The target is a DUF302 domain-containing protein from the Bacteroidota/Chlorobiota group, possibly a single domain of it.

Target (residues cited without a prefix): MEMFIKSESRYNIIESASKIESALTEANWKIMHVHHLHNSLKNHGYEVLPVIVMEVCRPDYSVRMLSLDNERIYSSLMPCRLSIFKTSDGKTWISRMNSGALAKEAGGVTEEVMTLAFEEIEKILAPLTK

Starting antibody Fv (heavy chain H:, light chain L:, each numbered sequentially): VH: QVQLTESGPGLVAPSQSLSITCTVSGFSLTSNAIHWVRQPPGKGLEWLVVIFSSGDTYYNSALKSRLSISKDNSKSQVFLKMNSLQTDDTAMYYCARGLSIEYWGQGTTLTVSS VL: DIELTQSPATLSVTPGDSVSLSCRASQSVDQFLHWYQQKSHESPRLLIKYATQLQSGIPSRFSGSGSGTDFTLSINSVETEDFGMYFCQQGEDFPLTFGGGTKLEIK

Backbone model:
Amino acid sequence: MEMFIKSESRYNIIESASKIESALTEANWKIMHVHHLHNSLKNHGYEVLPVIVMEVCRPDYSVRMLSLDNERIYSSLMPCRLSIFKTSDGKTWISRMNSGALAKEAGGVTEEVMTLAFEEIEKILAPLTK
Amino acid sequence: QVQLTESGPGLVAPSQSLSITCTVSGFSLTSNAIHWVRQPPGKGLEWLVVIFSSGDTYYNSALKSRLSISKDNSKSQVFLKMNSLQTDDTAMYYCARGLSIEYWGQGTTLTVSS
Amino acid sequence: DIELTQSPATLSVTPGDSVSLSCRASQSVDQFLHWYQQKSHESPRLLIKYATQLQSGIPSRFSGSGSGTDFTLSINSVETEDFGMYFCQQGEDFPLTFGGGTKLEIK
């Protein structure tokens, strides 16, 4: 079982981030935060290849889980995170958790909500990847 | 049709602040990024900042301490503020849209003179 | 920062000549290199995007080539309205940067 899914982007890091933001917004997802990690590390004197982490949320899905006591434990995985990063061969990748597999272990409302979120994200990312 | 129009004060004294508005039409700020770029007289182009559809921003680090960008999606307006103006901030200021920066406003001139 | 070096700084030609303008990046920008024309007292006008793609409404005498670090804008049979400044710009990484420009002027 792979913990993460990684797909090669058709675009560079800046354009990948912009296209994902637009696609998520059109699908009624909220962009909660965008972390420009390589720039933050550079401000602390460290050099790494470009990496951006986007925190994204479908609020109605979040409410369904966070309104229930037993399901709130999964808040440590919320909001959904998409990582866009460059490797030394010049390729740009989009990484995310294999949350569909985790959903099966959770069962109940958590399984239903996490499966919906996972499938929507994968559908949104598909046209942006190779 | 896509349009961007800058409006600003024209002439400003040194040490004062600049406030420029970019008004856009023909597209939505909720799905498009806007850049600010300036050009001193007779010189090249300097990229200043971008604001993404999400409201996330990235500033040119050389100017970051003096720049602020914000927007109002419902009014189709983007706002640039620059503090502590000096004479070498004299330039044409453009707002522009797109991943390849394909749509540019007409520009607005800022002169910083005592 | 990714530096873009344009050469020559000035190119003097007669209408009808064919010319090539060079842009060299300090590190690879892949295909994320764009070309602009700027005439006196006007805003920049996108000519070529992504190194080779002609922007809609731009005459076919303009073309772009290259990838990585070395890029060329070509103008076949220069017309009088083509005189002005030409800039390259990279969209690979922040900060976005422009070249210093090439002035195309009448001989």
């Amino acid at each position: 079982m792979e913990m993460f899914i990684k797909s090669e982007s058709r675009y560079n890091i800046i354009e990948s981030a912009s296209k994902i933001e637009s696609a998520l917004t059109e699908a009624n997802w909220k962009i909660m935060h965008v972390h420009h990690l390589h720039n933050s590390l550079k401000n602390h004197g460290y050099e790494v290849l470009p990496v951006i982490v986007m925190e994204v949320c479908r609020p109605d899905y979040s409410v369904r889980m966070l309104s229930l006591d037993n399901e709130r434990i999964y808040s440590s995985l919320m909001p959904c995170r998409l990582s866009i990063f460059k490797t030394s061969d010049g390729k740009t990748w989009i990484s995310r958790m294999n949350s569909g597999a985790l959903a099966k272990e959770a069962g109940g409302v958590t399984e239903e909500v996490m499966t919906l979120a996972f499938e929507e994200i994968e559908k949104i990312l598909a046209p942006l990847t190779k | 049709q896509v349009q961007l129009t800058e409006s600003g004060p024209g002439l400003v004294a040194p040490s004062q602040s600049l406030s420029i508005t970019c008004t856009v039409s023909g597209f939505s700020l909720t799905s498009n990024a806007i850049h600010w770029v300036r050009q001193p007289p007779g010189k090249g182009l300097e990229w200043l900042v971008v604001i993404f559809s999400s409201g996330d921003t990235y500033y040119n680090s050389a100017l970051k301490s003096r720049l602020s960008i914000s927007k109002d999606n419902s009014k189709s307006q983007v706002f640039l503020k620059m503090n502590s103006l000096q004479t070498d901030d004299t330039a044409m200021y453009y707002c522009a849209r797109g991943l390849s920066i394909e749509y540019w406003g007409q520009g607005t001139t800022l002169t910083v003179s005592s | 920062d990714i530096e873009l070096t344009q050469s020559p700084a000035t190119l003097s030609v007669t209408p009808g000549d064919s010319v090539s303008l060079s842009c060299r990046a300090s590190q690879s920008v892949d295909q994320f290199l764009h070309w602009y024309q700027q005439k006196s007292h006007e805003s920049p006008r996108l000519l070529i995007k992504y190194a080779t793609q002609l922007q809609s409404g731009i005459p076919s005498r303009f073309s772009g080539s290259g990838s990585g670090t070395d890029f060329t804008l070509s103008i076949n049979s220069v017309e009088t309205e083509d005189f002005g400044m030409y800039f390259c710009q990279q969209g690979e990484d922040f900060p976005l940067t422009f070249g210093g420009g090439t002035k195309l002027e009448i001989k």

All structures and binding effects described here are computed predictions, not measurements.

The first variant, H:A33L, enlarges a CDR-H1 alanine that has no steady contact with the target. On this prediction, the mutation would strengthen binding, and it replaces the starting design as the reference. H:Leu33 only grazes Ser18 on a target helix, so its contacts do little to explain the gain.

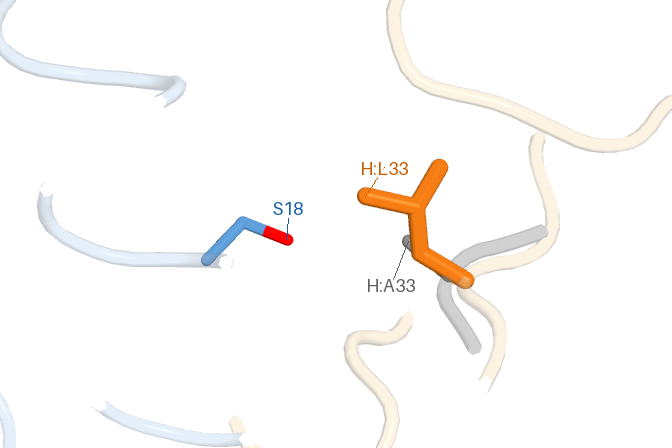
H:A33L near target Ser18, with the old side chain in gray, the new one in orange and the target in blue. Dashes in these pictures mark polar contacts in a single prediction; the text follows the consensus of the predictions, so the two can differ.

H:D56S alters a CDR-H2 aspartate that rests against Val34 and lies close to the like charge of Glu21. As modelled, the mutation is neutral for binding, and the reference stands. H:Ser56 hydrogen-bonds to Glu21 but leaves Val34, so relief of the repulsion may be offset by lost packing.

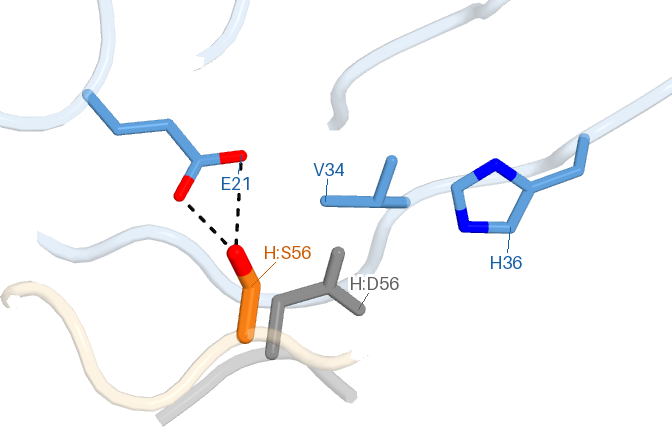
H:D56S with Glu21, Val34 and His36.

In CDR-H3, H:L99R replaces a leucine lying against the helix at Glu15 and Ser18. Predicted binding is far weaker than for the reference. No reliable pose emerges, so new contacts cannot be assigned. Although Glu15 offers an opposite charge, the site may not accommodate a side chain longer than leucine.

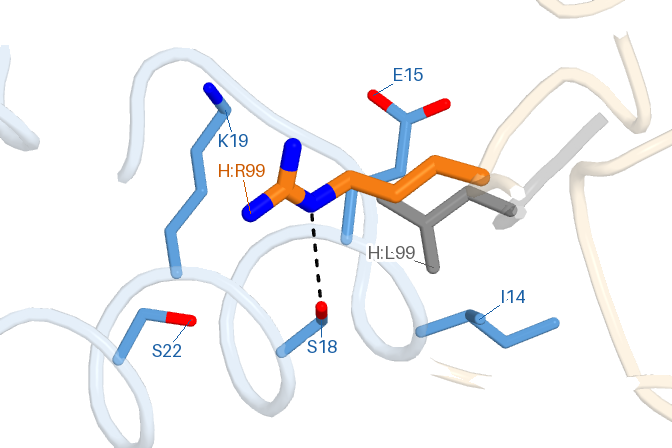
H:L99R with Ile14, Glu15, Ser18, Lys19 and Ser22.

H:L33D puts a carboxylate in place of the leucine that grazes Ser18. Computed binding stays about where it is, and leucine is retained. H:Asp33 hydrogen-bonds to Ser18, while H:Leu99 loses its packing on that residue. The two changes may cancel, and the position appears not to require a hydrophobic side chain.

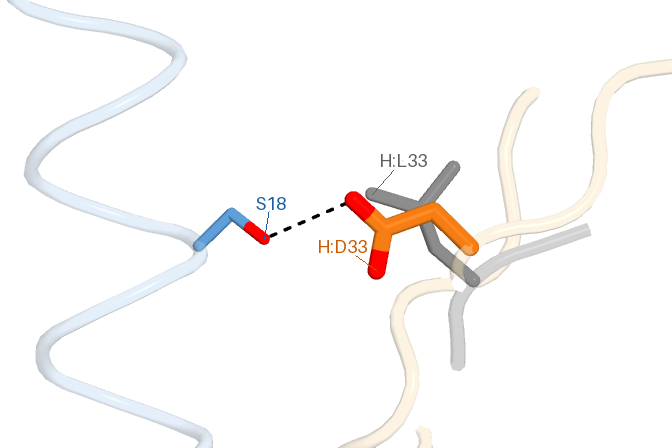
H:L33D beside Ser18.

H:Y58W exchanges a CDR-H2 tyrosine that packs against His36 and Asn39 and hydrogen-bonds to the latter. The mutation is expected to make binding stronger and joins H:A33L in the reference. H:Trp58 keeps His36 and reaches His38 and Ile52. The broader indole surface probably outweighs the loss of the Asn39 contacts and of a hydrogen bond between L:Asp93 and His38.

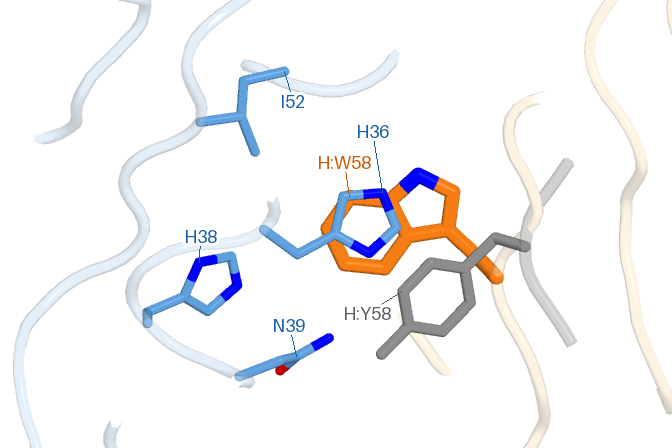
H:Y58W with His36, His38, Asn39 and Ile52.

H:S54Y concerns a CDR-H2 serine that touches Glu21 and Ile31 and forms side-chain and backbone hydrogen bonds with Glu21. In the model, this is a loss for binding, and serine stays. H:Tyr54 extends its packing to Val34, and H:Trp58 gains contacts with His36 and Asn39. However, the hydrogen bonds from position 54 disappear, as does the packing of H:Phe52 on Glu21. A small hydroxyl residue seems to suit this carboxylate better than a bulky ring.

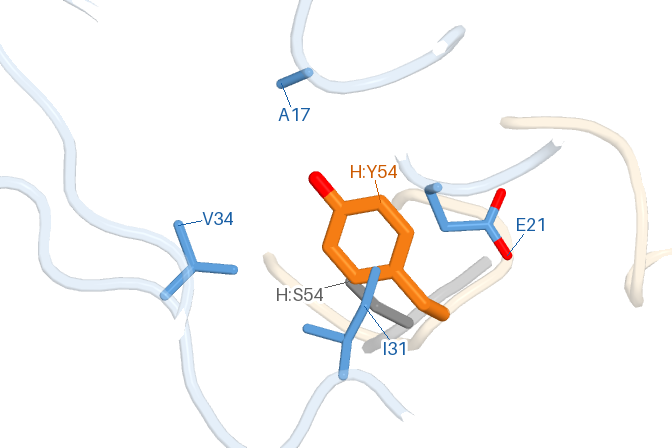
H:S54Y with Ala17, Glu21, Ile31 and Val34.

H:D56A truncates the aspartate, which in the current reference packs against the strand residues Val34 and His36 and hydrogen-bonds to His36. The variant's predicted binding falls far below that of the reference. H:Ala56 merely brushes Val34, and losing His36 is the likely cost. The tolerated serine offered a hydrogen bond to Glu21 instead, although it was assessed before H:Trp58 was present.

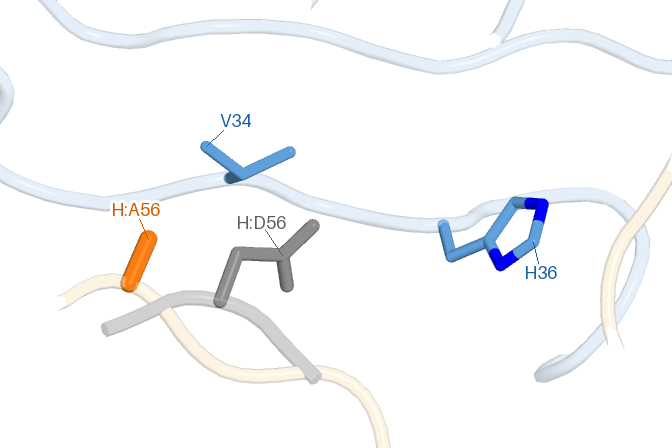
H:D56A with Val34 and His36.

In CDR-L2, L:Y50M replaces a tyrosine that both lies against Glu15 and hydrogen-bonds to it. Modelled binding drops sharply, and the mutation is not kept. L:Met50 scarcely reaches Glu15, and a new hydrogen bond from H:Trp58 to His36 does not compensate. The glutamate probably benefits from a ring to rest on and a hydroxyl donor, and methionine supplies neither.

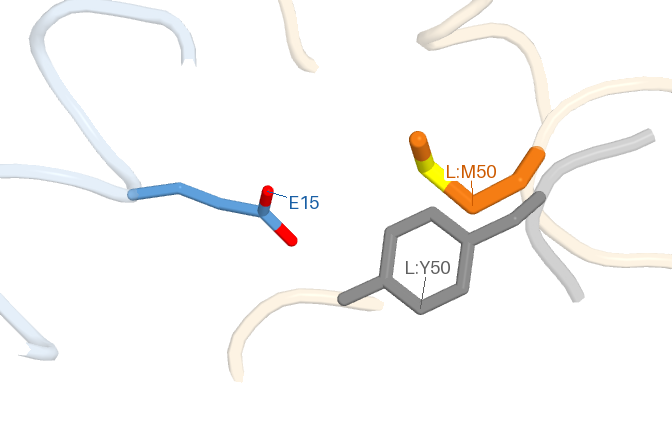
L:Y50M beside Glu15.

H:L99Y introduces an aromatic ring where leucine contacts Glu15 and Ser18. By this prediction, binding would be much weaker, so leucine remains. As with arginine, the variant cannot be placed with confidence. Similar results from two chemically different, larger residues suggest that space against the helix is limited.

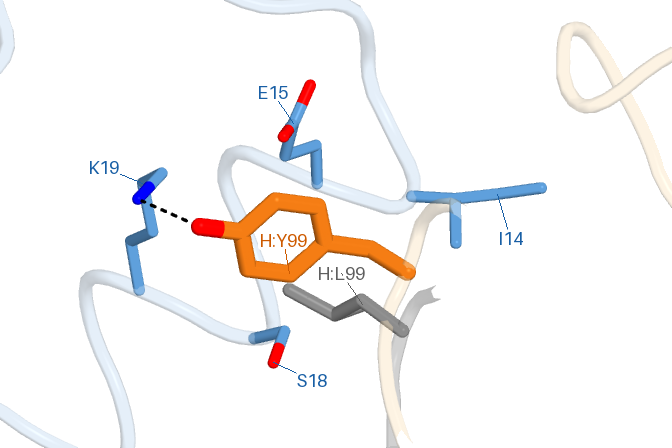
H:L99Y with Ile14, Glu15, Ser18 and Lys19.

H:F52L changes a CDR-H2 phenylalanine that covers Ala17, Ser18 and Glu21 on the helix. The mutation amounts to a predicted loss for binding and is set aside. H:Leu52 keeps Glu21 and picks up Ile14, while H:Trp58 gains Ile13, but position 52 no longer meets Ala17 or Ser18. A flat ring probably fits over these small residues better than a branched chain does.

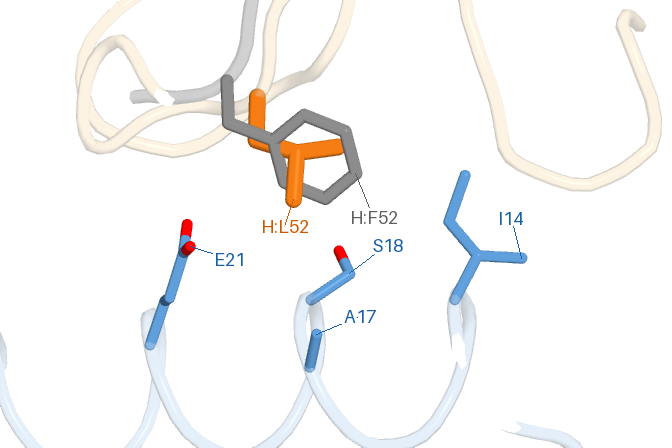
H:F52L with Ile14, Ala17, Ser18 and Glu21.

H:D56T substitutes a branched hydroxyl residue for the aspartate that engages Val34 and His36. Binding appears far weaker in the model than for the reference. H:Thr56 holds Val34 but not His36, and H:Ser54 loses its backbone hydrogen bond to Glu21, although L:Phe32 gains Tyr11. Unlike serine, threonine makes no substitute bond to Glu21, which may contribute to the difference.

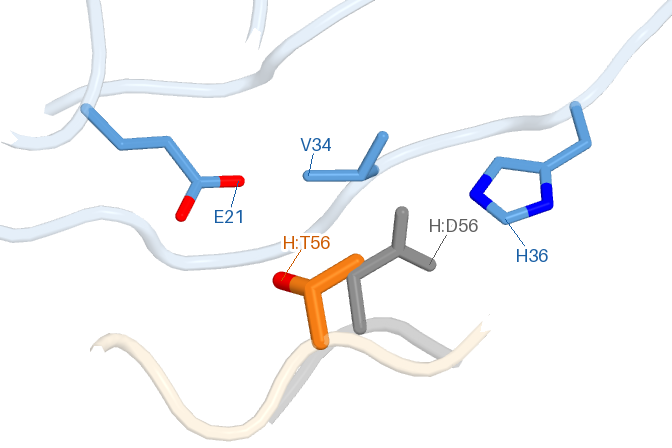
H:D56T with Glu21, Val34 and His36.

In CDR-L3, L:F94M replaces a phenylalanine resting on Ile14. Predicted binding is essentially unchanged, and phenylalanine is retained. L:Met94 packs on the same residue, while H:Trp58 gains Ile14 and gives up His38. This nonpolar spot appears to accept a flexible hydrophobic chain as readily as a ring.

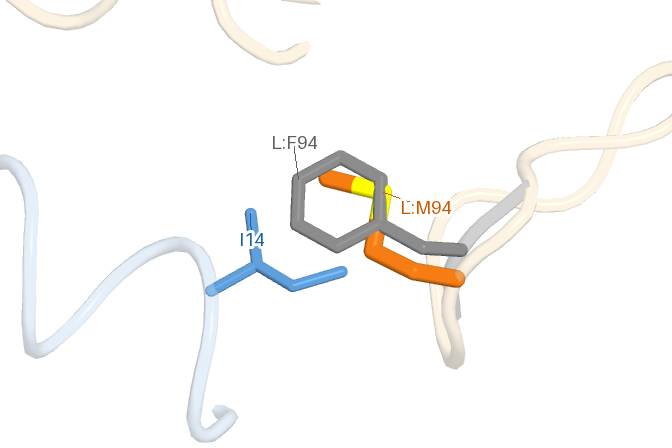
L:F94M beside Ile14.

H:D56E lengthens the acidic side chain at Val34 and His36 by one methylene. The calculation indicates that this would greatly weaken binding, and aspartate stays. H:Glu56 touches only Val34, and H:Trp58 loses His38. Since the charge is conserved, the bond to His36 probably depends on the shorter reach of aspartate.

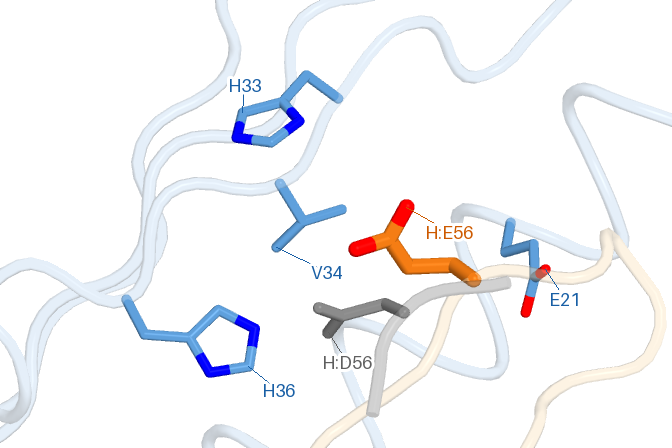
H:D56E with Glu21, His33, Val34 and His36.

L:F32Y adds a hydroxyl to a CDR-L1 ring that packs against Asn12 and Glu15. As computed, this is a gain for binding, and the mutation is carried into the reference. L:Tyr32 preserves that packing, extends it to Tyr11 and hydrogen-bonds to the backbone of Asn12, while H:Trp58 gains a hydrogen bond to His36. The hydroxyl plausibly anchors the ring to this target loop.

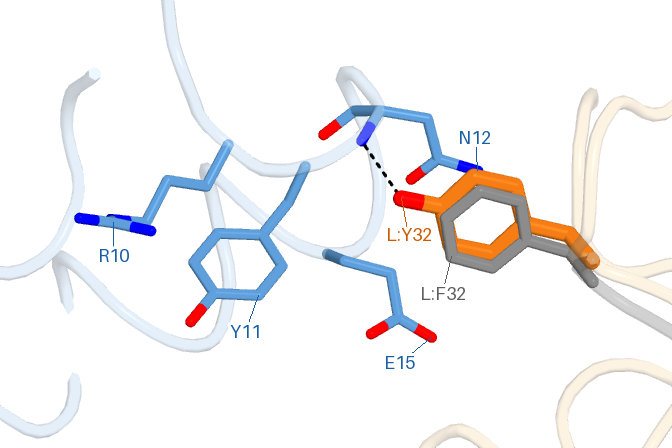
L:F32Y with Arg10, Tyr11, Asn12 and Glu15.

H:F52R places a positive charge where phenylalanine now lies against Ser18 and Glu21. Expected binding is much weaker than for the reference, which is unchanged. H:Arg52 packs on Glu21 and forms a salt bridge with it, but leaves Ser18. H:Asp56 loses its packing on His36, and H:Trp58 trades its His36 hydrogen bond and His38 contact for Asn39. The ion pair seems a poor substitute for a ring that covers the helix and may support neighbouring residues.

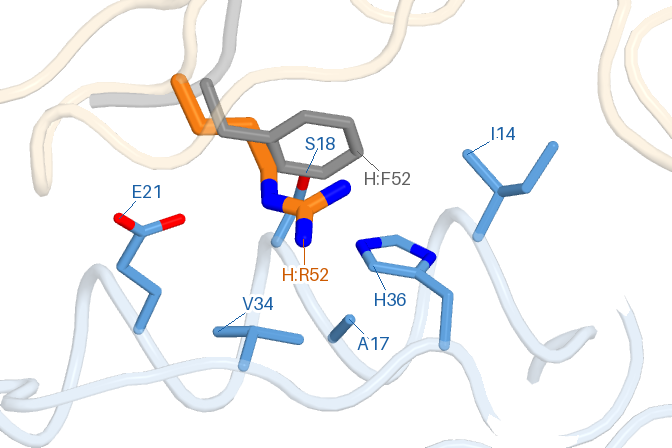
H:F52R with Ile14, Ala17, Ser18, Glu21, Val34 and His36.

L:Y32S keeps a hydroxyl but removes the ring spanning Tyr11, Asn12 and Glu15. Computed binding goes down steeply, so tyrosine remains. L:Ser32 hydrogen-bonds to Asn12 without any of the packing. H:Ser53 also loses its bond to Glu21, and H:Trp58 shifts toward Asn39 at the expense of His38 and its bond to His36. The hydroxyl thus appears useful mainly as an addition to the ring.

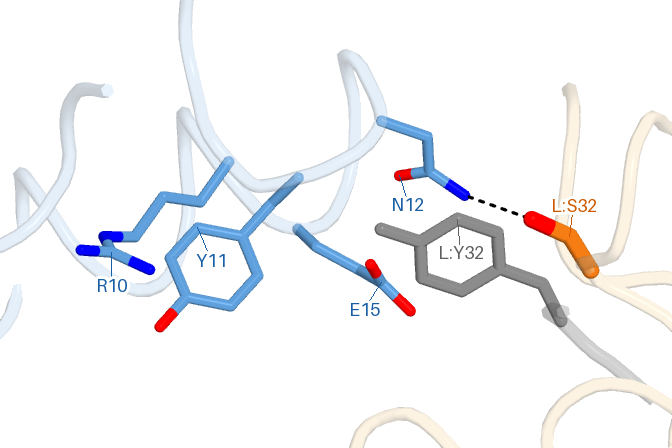
L:Y32S with Arg10, Tyr11, Asn12 and Glu15.

H:W58F shrinks the aromatic residue that hydrogen-bonds to His36 and packs against His36, His38 and Ile52. On this prediction, binding would be weaker, and tryptophan is kept. H:Phe58 contacts His36 and Asn39, much as tyrosine did. L:Asp93 regains its bond to His38, but H:Asp56 loses packing on His36. Neither smaller ring reaches His38 or Ile52, which suggests that the size of the indole matters.

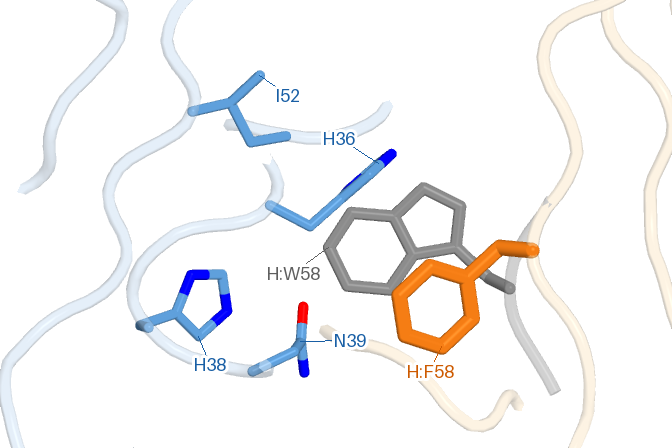
H:W58F with His36, His38, Asn39 and Ile52.

The best design overall carries H:A33L, H:Y58W and L:F32Y. Its interface is modelled with confidence, and it is predicted to bind far more strongly than the starting Fv.

Final sequence: VH: QVQLTESGPGLVAPSQSLSITCTVSGFSLTSNLIHWVRQPPGKGLEWLVVIFSSGDTWYNSALKSRLSISKDNSKSQVFLKMNSLQTDDTAMYYCARGLSIEYWGQGTTLTVSS VL: DIELTQSPATLSVTPGDSVSLSCRASQSVDQYLHWYQQKSHESPRLLIKYATQLQSGIPSRFSGSGSGTDFTLSINSVETEDFGMYFCQQGEDFPLTFGGGTKLEIK

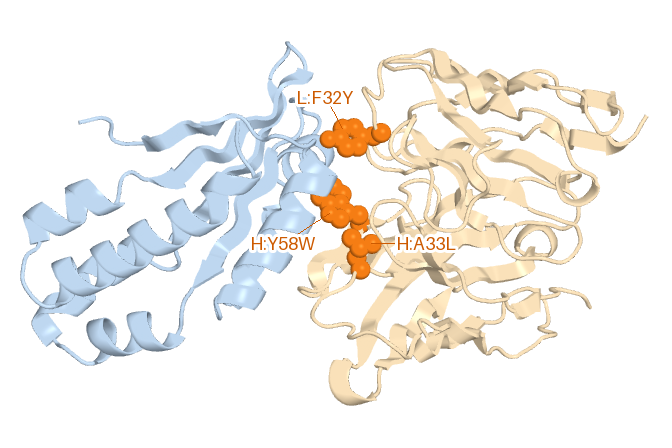
The final complex, with the target in pale blue, the binder in pale orange and the side chains that differ from the start as orange spheres.

Against this target, the predictions favor aromatic cover combined with well-placed hydrogen bonds. Along the helix, they favor phenylalanine at H:52 over Ser18 and Glu21, a small hydroxyl residue at H:54 for Glu21, leucine at H:99 against Glu15 and Ser18, and tyrosine at L:50 for Glu15. Around His36, they favor tryptophan at H:58 beside a short aspartate at H:56, where serine was tolerated only in a comparison made with H:Tyr58. The Tyr11–Asn12 loop is best served by both ring and hydroxyl at L:32.

There is more latitude at L:94, where phenylalanine or methionine can cover Ile14, and at H:33, where leucine and aspartate fare alike and leucine makes no steady contact in the final model. The bonds from H:Ser53 to Glu21, L:Gly91 to Asn12, and L:Glu92 to Asn12 and Lys86 also support the interface, but these positions were not varied.

The predictions disfavor larger residues at H:54 and H:99, removal of the rings at H:52, L:32 and L:50, a smaller ring at H:58, and alanine, threonine or glutamate at H:56. Despite the target's nearby glutamates, they also argue against arginine at H:52 or H:99.